A binder for this site on 3-isopropylmalate dehydratase, from Pseudomonadota, faces a mixed chemical problem. The target's helices place aromatic and aliphatic side chains alongside positively charged arginines, while its strands present polar backbone groups. One small surface has to accommodate all three.

The target sequence: MLTPYHGRCWKLPDGVSSDQLIAPPHVFNFEPDYLRQHLLAEVSPDLARSAKPGDIIVAGAHFAHGSVHSHPFIAMKAMGLGLICRSLSRGPYRLTVFMGVPVLTIDDETYCAIRDADELAVDFATGEIRTTDKTFKAEPLPPFLMEIIEAGGGFEYAKQQSARSSSHAGSG

The starting design, an 82-residue minibinder: MIVYAEPYNAEIEAEEIKRVSENVLEIRGKMKLTDESAKVLMLPPGEVSVRFEDGTLKKVVDLDFIKKPKNKLDVKIYVLVN

Co-folded model of the target and the binder:
Amino acid sequence: MLTPYHGRCWKLPDGVSSDQLIAPPHVFNFEPDYLRQHLLAEVSPDLARSAKPGDIIVAGAHFAHGSVHSHPFIAMKAMGLGLICRSLSRGPYRLTVFMGVPVLTIDDETYCAIRDADELAVDFATGEIRTTDKTFKAEPLPPFLMEIIEAGGGFEYAKQQSARSSSHAGSG
Amino acid sequence: MIVYAEPYNAEIEAEEIKRVSENVLEIRGKMKLTDESAKVLMLPPGEVSVRFEDGTLKKVVDLDFIKKPKNKLDVKIYVLVN
Repeated sequence: MLTPYHGRCWKLPDGVSSDQLIAPPHVFNFEPDYLRQHLLAEVSPDLARSAKPGDIIVAGAHFAHGSVHSHPFIAMKAMGLGLICRSLSRGPYRLTVFMGVPVLTIDDETYCAIRDADELAVDFATGEIRTTDKTFKAEPLPPFLMEIIEAGGGFEYAKQQSARSSSHAGSG
Repeated sequence: MIVYAEPYNAEIEAEEIKRVSENVLEIRGKMKLTDESAKVLMLPPGEVSVRFEDGTLKKVVDLDFIKKPKNKLDVKIYVLVN
């Protein structure tokens, strides 16, 4: 059961690309502990050193556009980060979920109300987003995607489904 | 016009359907992100077909979307004519 995230907001502008998330020299290494050291090294250089589990990346439109790489999301997962953003396309969206990073899309009012370094609580199951002053709502993830996130990502989810089918037990 | 992505019977509100090559139709439209559509969208495009009102199925060769607030998806879906 995924519990609400509660931590620091790491605010990003619109249009942060896949290459800005993890620079190309690092895409030959898939180790989570390596990748977390290089996440957003130029755009948010303090993040890799200072982020803690429960912290939230708050990004703008077209998040992770460009080359479709799993590396940024492996890093986010390793760091225990959640994601809220104004928009993202199919590739990044599928990879976010597949790597087990919870994600919501937010409107302009919500994005503009959140300041970098604010304390932020996000309940990805209900879509509730709470700042120190205000509460906002996003549409929550549908149950299927929440199941994938709660399993730890797409590989873990598939393993659980295979185990259920082999036992002939109904899914609970 | 409403069409459905198979498997999982995910509803697509088709706004425009046009032939973009000899063998390919482009469907532009909207979807809501539901359990049905989420299951479709996590599949490889080649494992998806679009079912039309007359019951015909056309295989998807490519599928793209932009995920927007309120679980809205702007979609472009490319299907084989034959």

Every structure here was predicted, and every binding outcome was computed from the modelled interface rather than measured.

At the start, the binder's first helix lay against target residues R94, V97, F144 and L145. Its sixth strand made backbone hydrogen bonds with the target's L88, R90 and T105. Each round tested one substitution on the working design, meaning the best one so far.

## Round 1: A38→I

The substitution A38→I, in the binder's first helix, scored far below the starting design. Alanine had rested against target L145, but with isoleucine the binder could not be placed reliably. The larger, branched side chain probably did not fit where a methyl group had.

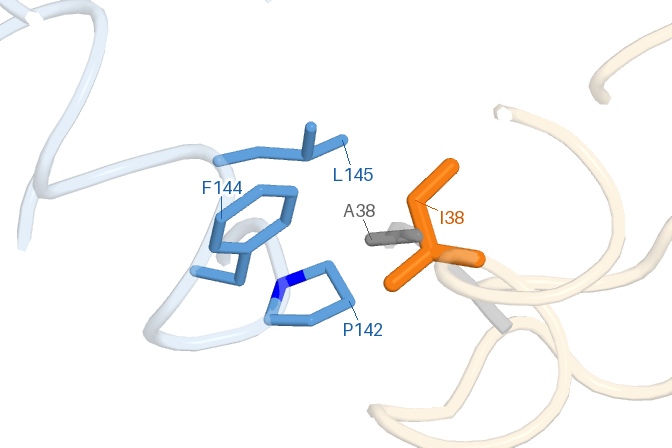
A38→I near target P142, F144 and L145, with the old side chain in gray, the new one in orange and target residues in blue. Each close-up shows one of several predicted models, with close polar atoms joined by dashes; only those that persist from model to model count as bonds in the text.

## Round 2: P45→Y

With P45→Y, in a binder loop, computed binding went down. Proline had lain against target R90, whereas tyrosine only grazed it. The bigger ring apparently could not occupy the spot that the compact proline had filled, and proline stayed.

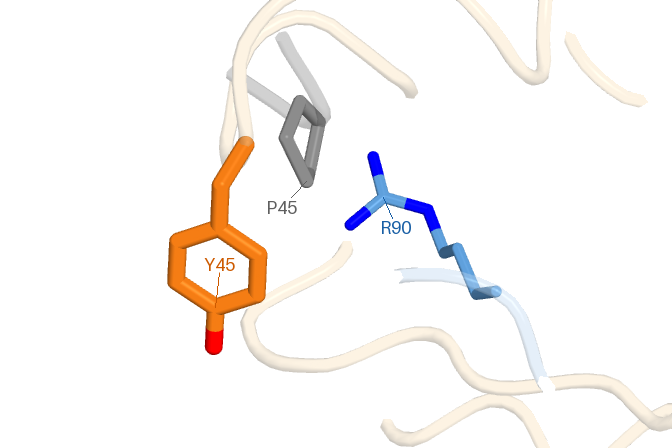
The binder's P45→Y substitution beside target R90.

## Round 3: L63→K

The predicted effect of L63→K, in the binder's sixth strand, was strongly negative. Leucine had made only glancing contact with target R90, yet the lysine variant gave no dependable model of the complex. Repulsion between lysine and the nearby arginine is a plausible cause, as is disruption of the binder's own packing.

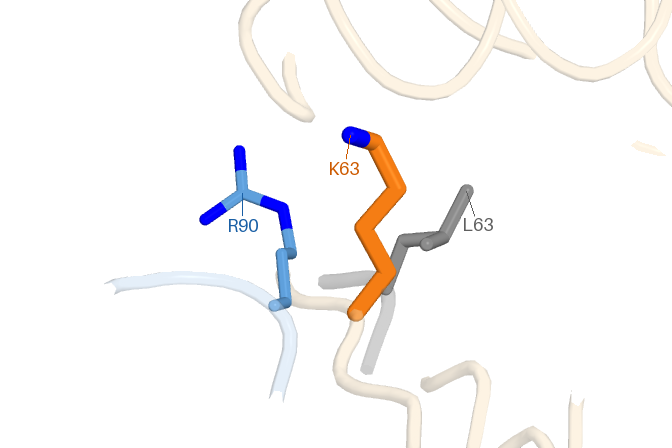
L63→K on the binder, shown with target R90.

## Round 4: K68→Y

Further along that strand, K68→Y left the ranking about where it was. The backbone hydrogen bond to target T105 survived, and tyrosine added contact with target S87, while binder K67 lost its packing against target L88. The gain and loss may have cancelled, and the substitution was not kept.

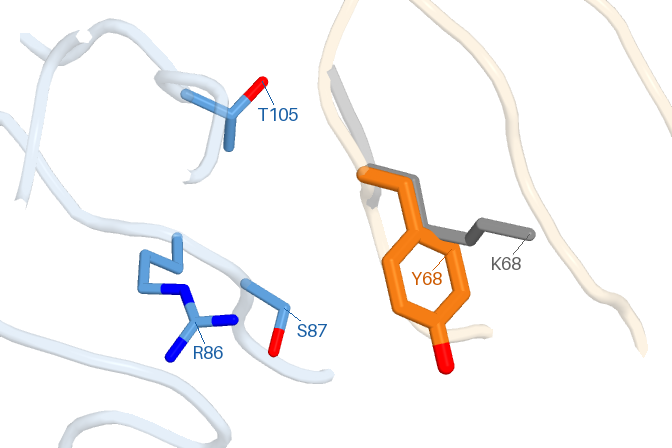
K68→Y with target residues R86, S87 and T105.

## Round 5: I66→V

Shortening a sixth-strand side chain with I66→V made little difference to computed binding. Both residues merely brushed target S87, L88 and S89, so the missing carbon had presumably contributed little. The working design retained isoleucine.

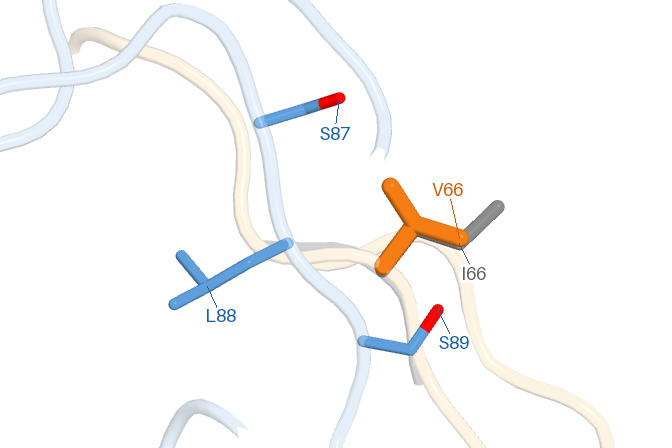
I66→V alongside the target's S87, L88 and S89.

## Round 6: A38→V

Back in the first helix, A38→V ranked far lower than the working design. Valine kept alanine's contact with target L145 and also reached F144, and binder D64 gained a hydrogen bond to the backbone of target R90. However, binder D35 lost both its packing and its hydrogen bond with target F144, and the backbone of binder L41 let go of target R94. Even modest extra bulk seemed to push the helix out of position.

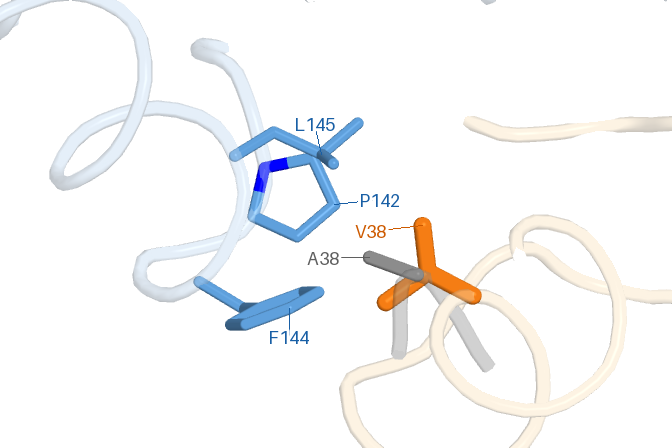
A38→V next to target P142, F144 and L145.

## Round 7: K39→R

One position along the helix, K39→R scored above the working design and was carried forward. Arginine lay against target F144 as lysine had, and binder M42 now touched that ring too. Arginine keeps the positive charge but ends in a flat guanidinium group, which may have suited the aromatic surface better.

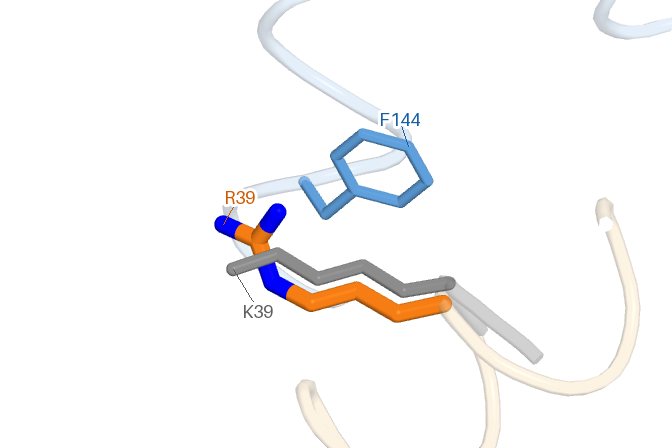
The binder's K39→R substitution and target F144.

## Round 8: I66→E

The strand substitution I66→E scored about level with the new working design and was not adopted. Isoleucine had only skimmed the target, whereas glutamate hydrogen-bonded to target H62 and S87 and fitted against S87, L88 and S89. Those bonds may only have repaid the cost of taking a charged group out of water.

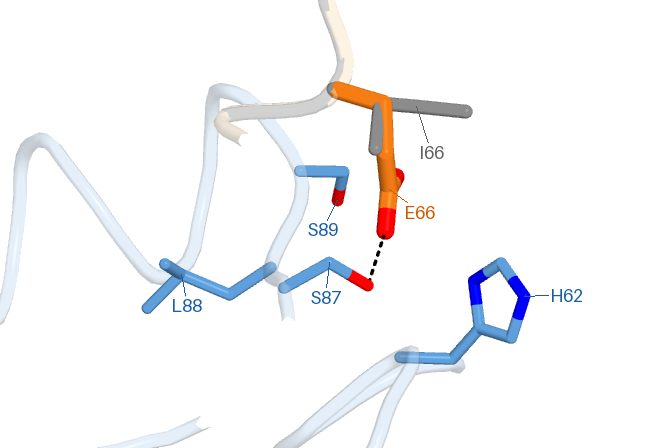
I66→E among target residues H62, S87, L88 and S89.

## Round 9: F65→E

Computed binding fell sharply with F65→E, also in the sixth strand. Glutamate preserved the backbone hydrogen bond and packing with target R90 and added a salt bridge, while binder L41 and L63 gained contacts with the same arginine. But target Y93 lost its packing against both this position and binder L33. The charge pair was apparently poor compensation for uncovering the tyrosine.

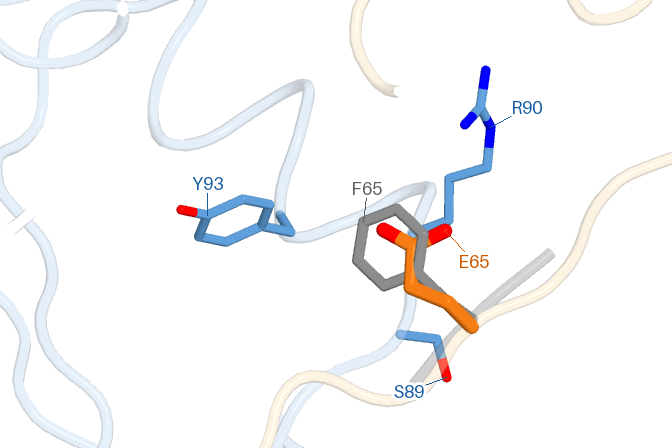
F65→E shown with target S89, R90 and Y93.

## Round 10: L41→E

In the first helix, L41→E was expected to reduce affinity greatly. Leucine had offered a backbone hydrogen bond to target R94. Glutamate kept it, added another to R90 and pressed against the target's R90, Y93 and R94, while binder L63 and D64 also engaged R90.

Meanwhile, binder L33 and F65 both came away from target Y93, and binder K67 lost its hydrogen bond to target T105. The charged side chain may have displaced more useful hydrophobic contacts.

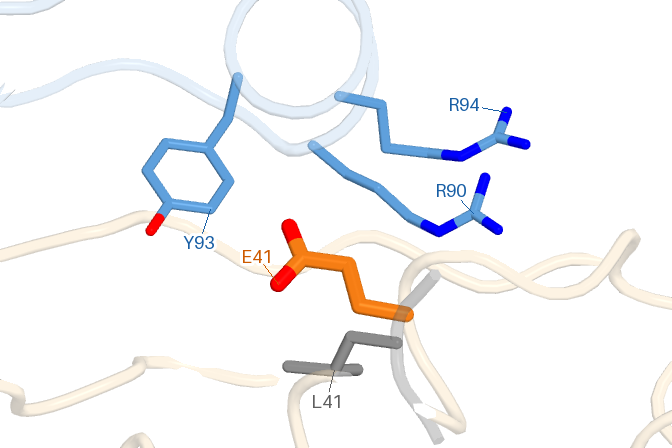
L41→E with the target's R90, Y93 and R94.

## Round 11: A38→L

The helix substitution A38→L scored far below the working design. Where alanine had sat against target L145, leucine yielded no trustworthy bound arrangement. Together with isoleucine and valine, it suggested that size was the obstacle, wherever the side chain branched.

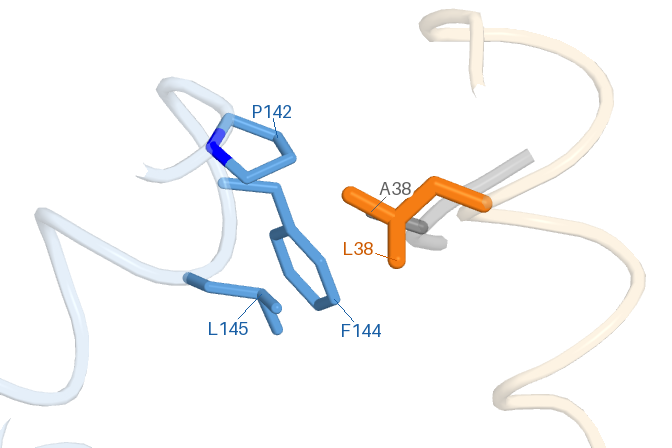
A38→L near target P142, F144 and L145.

## Round 12: R39→P

Putting proline into the helix with R39→P had a negative predicted effect. Proline still touched target F144, but binder D35 lost its hydrogen bond to that residue's backbone. Binder L33 and A38 also parted from target Y93 and L145, respectively. Proline restricts the backbone and lacks an amide hydrogen, so it may have distorted the helix.

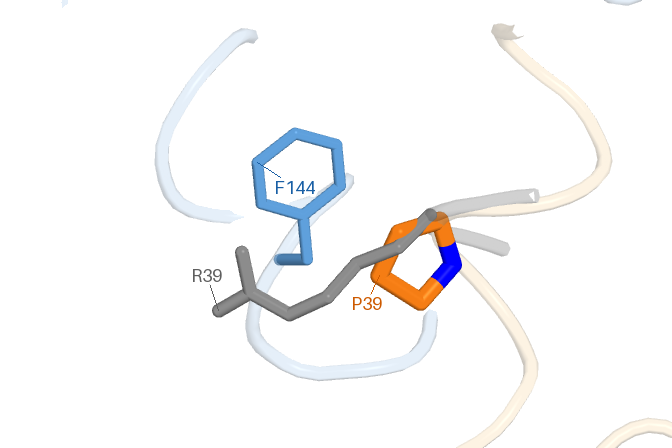
R39→P on the binder beside target F144.

## Round 13: R39→L

At the same position, R39→L ranked far lower than the working design. Arginine had leaned on target F144, while the leucine variant had no convincing placement on the target. Hydrophobicity alone seemed insufficient beside this ring, and the reach or charge shared by lysine and arginine may have mattered.

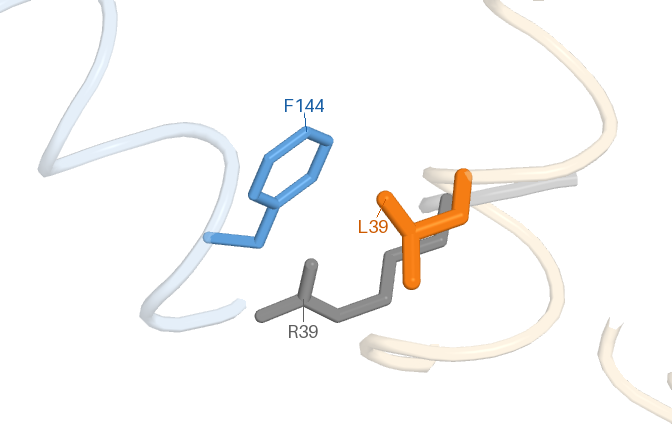
R39→L shown with the target's F144.

## Round 14: P45→I

The loop substitution P45→I had an essentially neutral predicted effect, so proline remained. Isoleucine preserved the packing against target R90 that tyrosine had largely lost. This suggested that aliphatic contact mattered more here than proline's particular backbone shape.

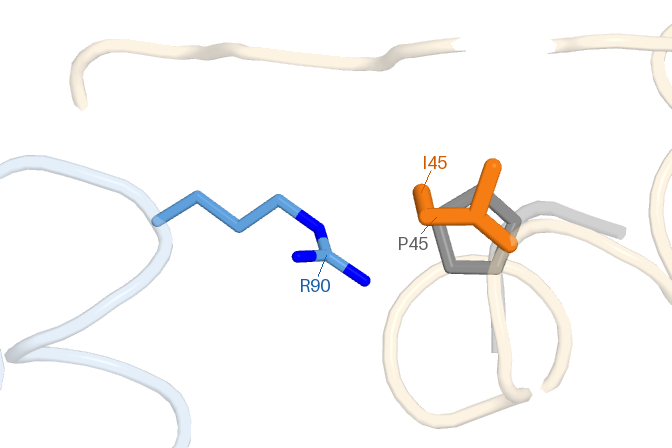
P45→I next to target R90.

## Round 15: L41→A

Computed binding went up with L41→A, and this helix substitution joined the working design. The position's backbone hydrogen bond moved from target R94 to R90. Binder M42 picked up contacts with target V97 and F98, and binder L63 settled against target R90. Removing bulk may have let the neighbouring residues approach more closely.

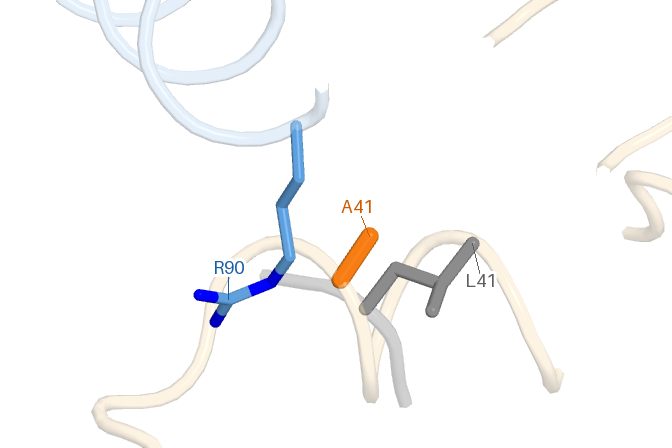
The binder's L41→A substitution with target R90.

## Round 16: F65→I

In the sixth strand, F65→I was expected to reduce affinity substantially. Phenylalanine had contacted target R90 and Y93 while forming a backbone hydrogen bond with R90. With isoleucine, the complex could not be modelled with confidence. Since glutamate had also fared badly, the ring's flat shape or reach was probably important.

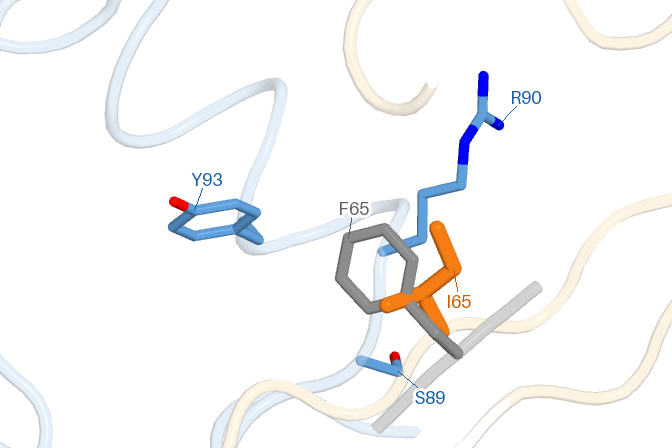
F65→I beside target S89, R90 and Y93.

## Round 17: M42→W

Enlarging a helix side chain with M42→W sent computed binding far down. Tryptophan retained contact with target V97, F98 and F144 and reached I148, but gave up methionine's packing against target R94 and L145. Binder A38 also left target P142, and binder L43 and D64 lost hydrogen bonds to target R90. The rigid indole seemed unable to follow a surface that flexible methionine had fitted.

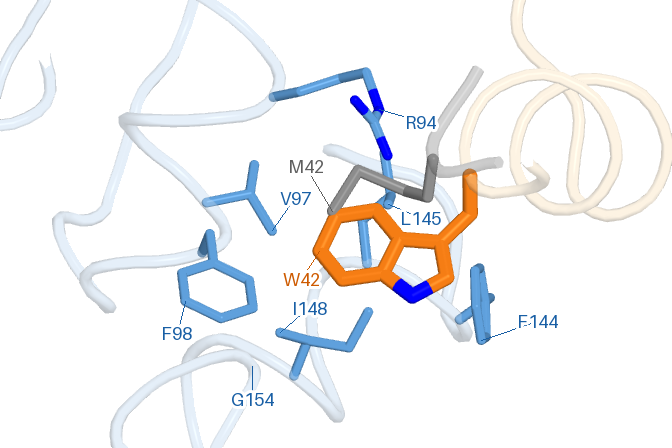
M42→W among target residues including R94, V97, F98, F144, L145 and I148.

## Round 18: K67→V

The strand substitution K67→V ranked higher than the working design and was kept. Valine retained the backbone hydrogen bond with target L88 and the packing against target Y93 and T105, but lacked lysine's packing against L88 and hydrogen bond to T105. Binder A41 and L63 also lost contacts with target R90, as did binder M42 with target F98.

These contacts do not explain the gain. Valine's preference for strand conformations is one possible reason.

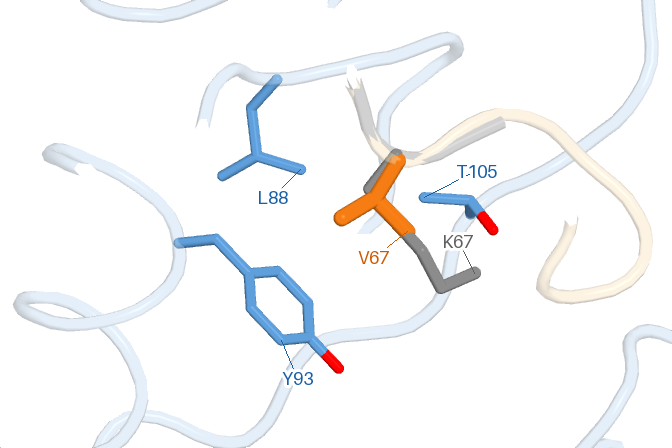
K67→V with target L88, Y93 and T105.

## The final design and what the target wants

The best design combined K39→R, L41→A and K67→V. It ranked far higher than the start, and its interface was predicted with confidence.

Its sequence: MIVYAEPYNAEIEAEEIKRVSENVLEIRGKMKLTDESARVAMLPPGEVSVRFEDGTLKKVVDLDFIVKPKNKLDVKIYVLVN

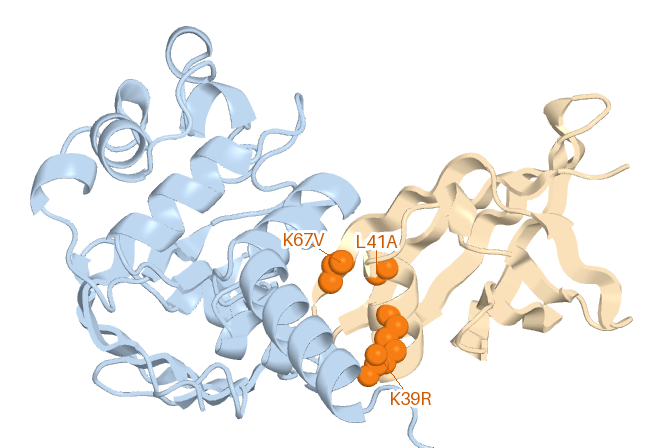
The final complex, with the target in pale blue, the binder in pale orange and side chains that differ from the start as orange spheres.

On the binder's helix, the predictions favored a close fit around target F144 and L145. That meant a tiny alanine at 38, a long, positively charged arginine at 39, a small alanine at 41 and a flexible methionine at 42. Binder L33 covered target Y93 and P142, and binder D35 hydrogen-bonded to the backbone of target F144, though neither position was varied.

On the binder's strand, positions 65, 67 and 68 supplied backbone hydrogen bonds. The predictions preferred valine at 67 and phenylalanine at 65, although that ring packed only against target R90 in the final model. Binder positions 66 and 68 tolerated the changes tried, and loop position 45 accepted proline or isoleucine.

The predictions disfavored extra bulk at binder positions 38 and 42, proline or leucine at 39, tyrosine at 45 and lysine at 63. They also disfavored glutamate at 41 or 65, despite the target's nearby arginines. Overall, they favored side chains that fitted the existing helix and strand arrangement over those that added contacts at their neighbours' expense.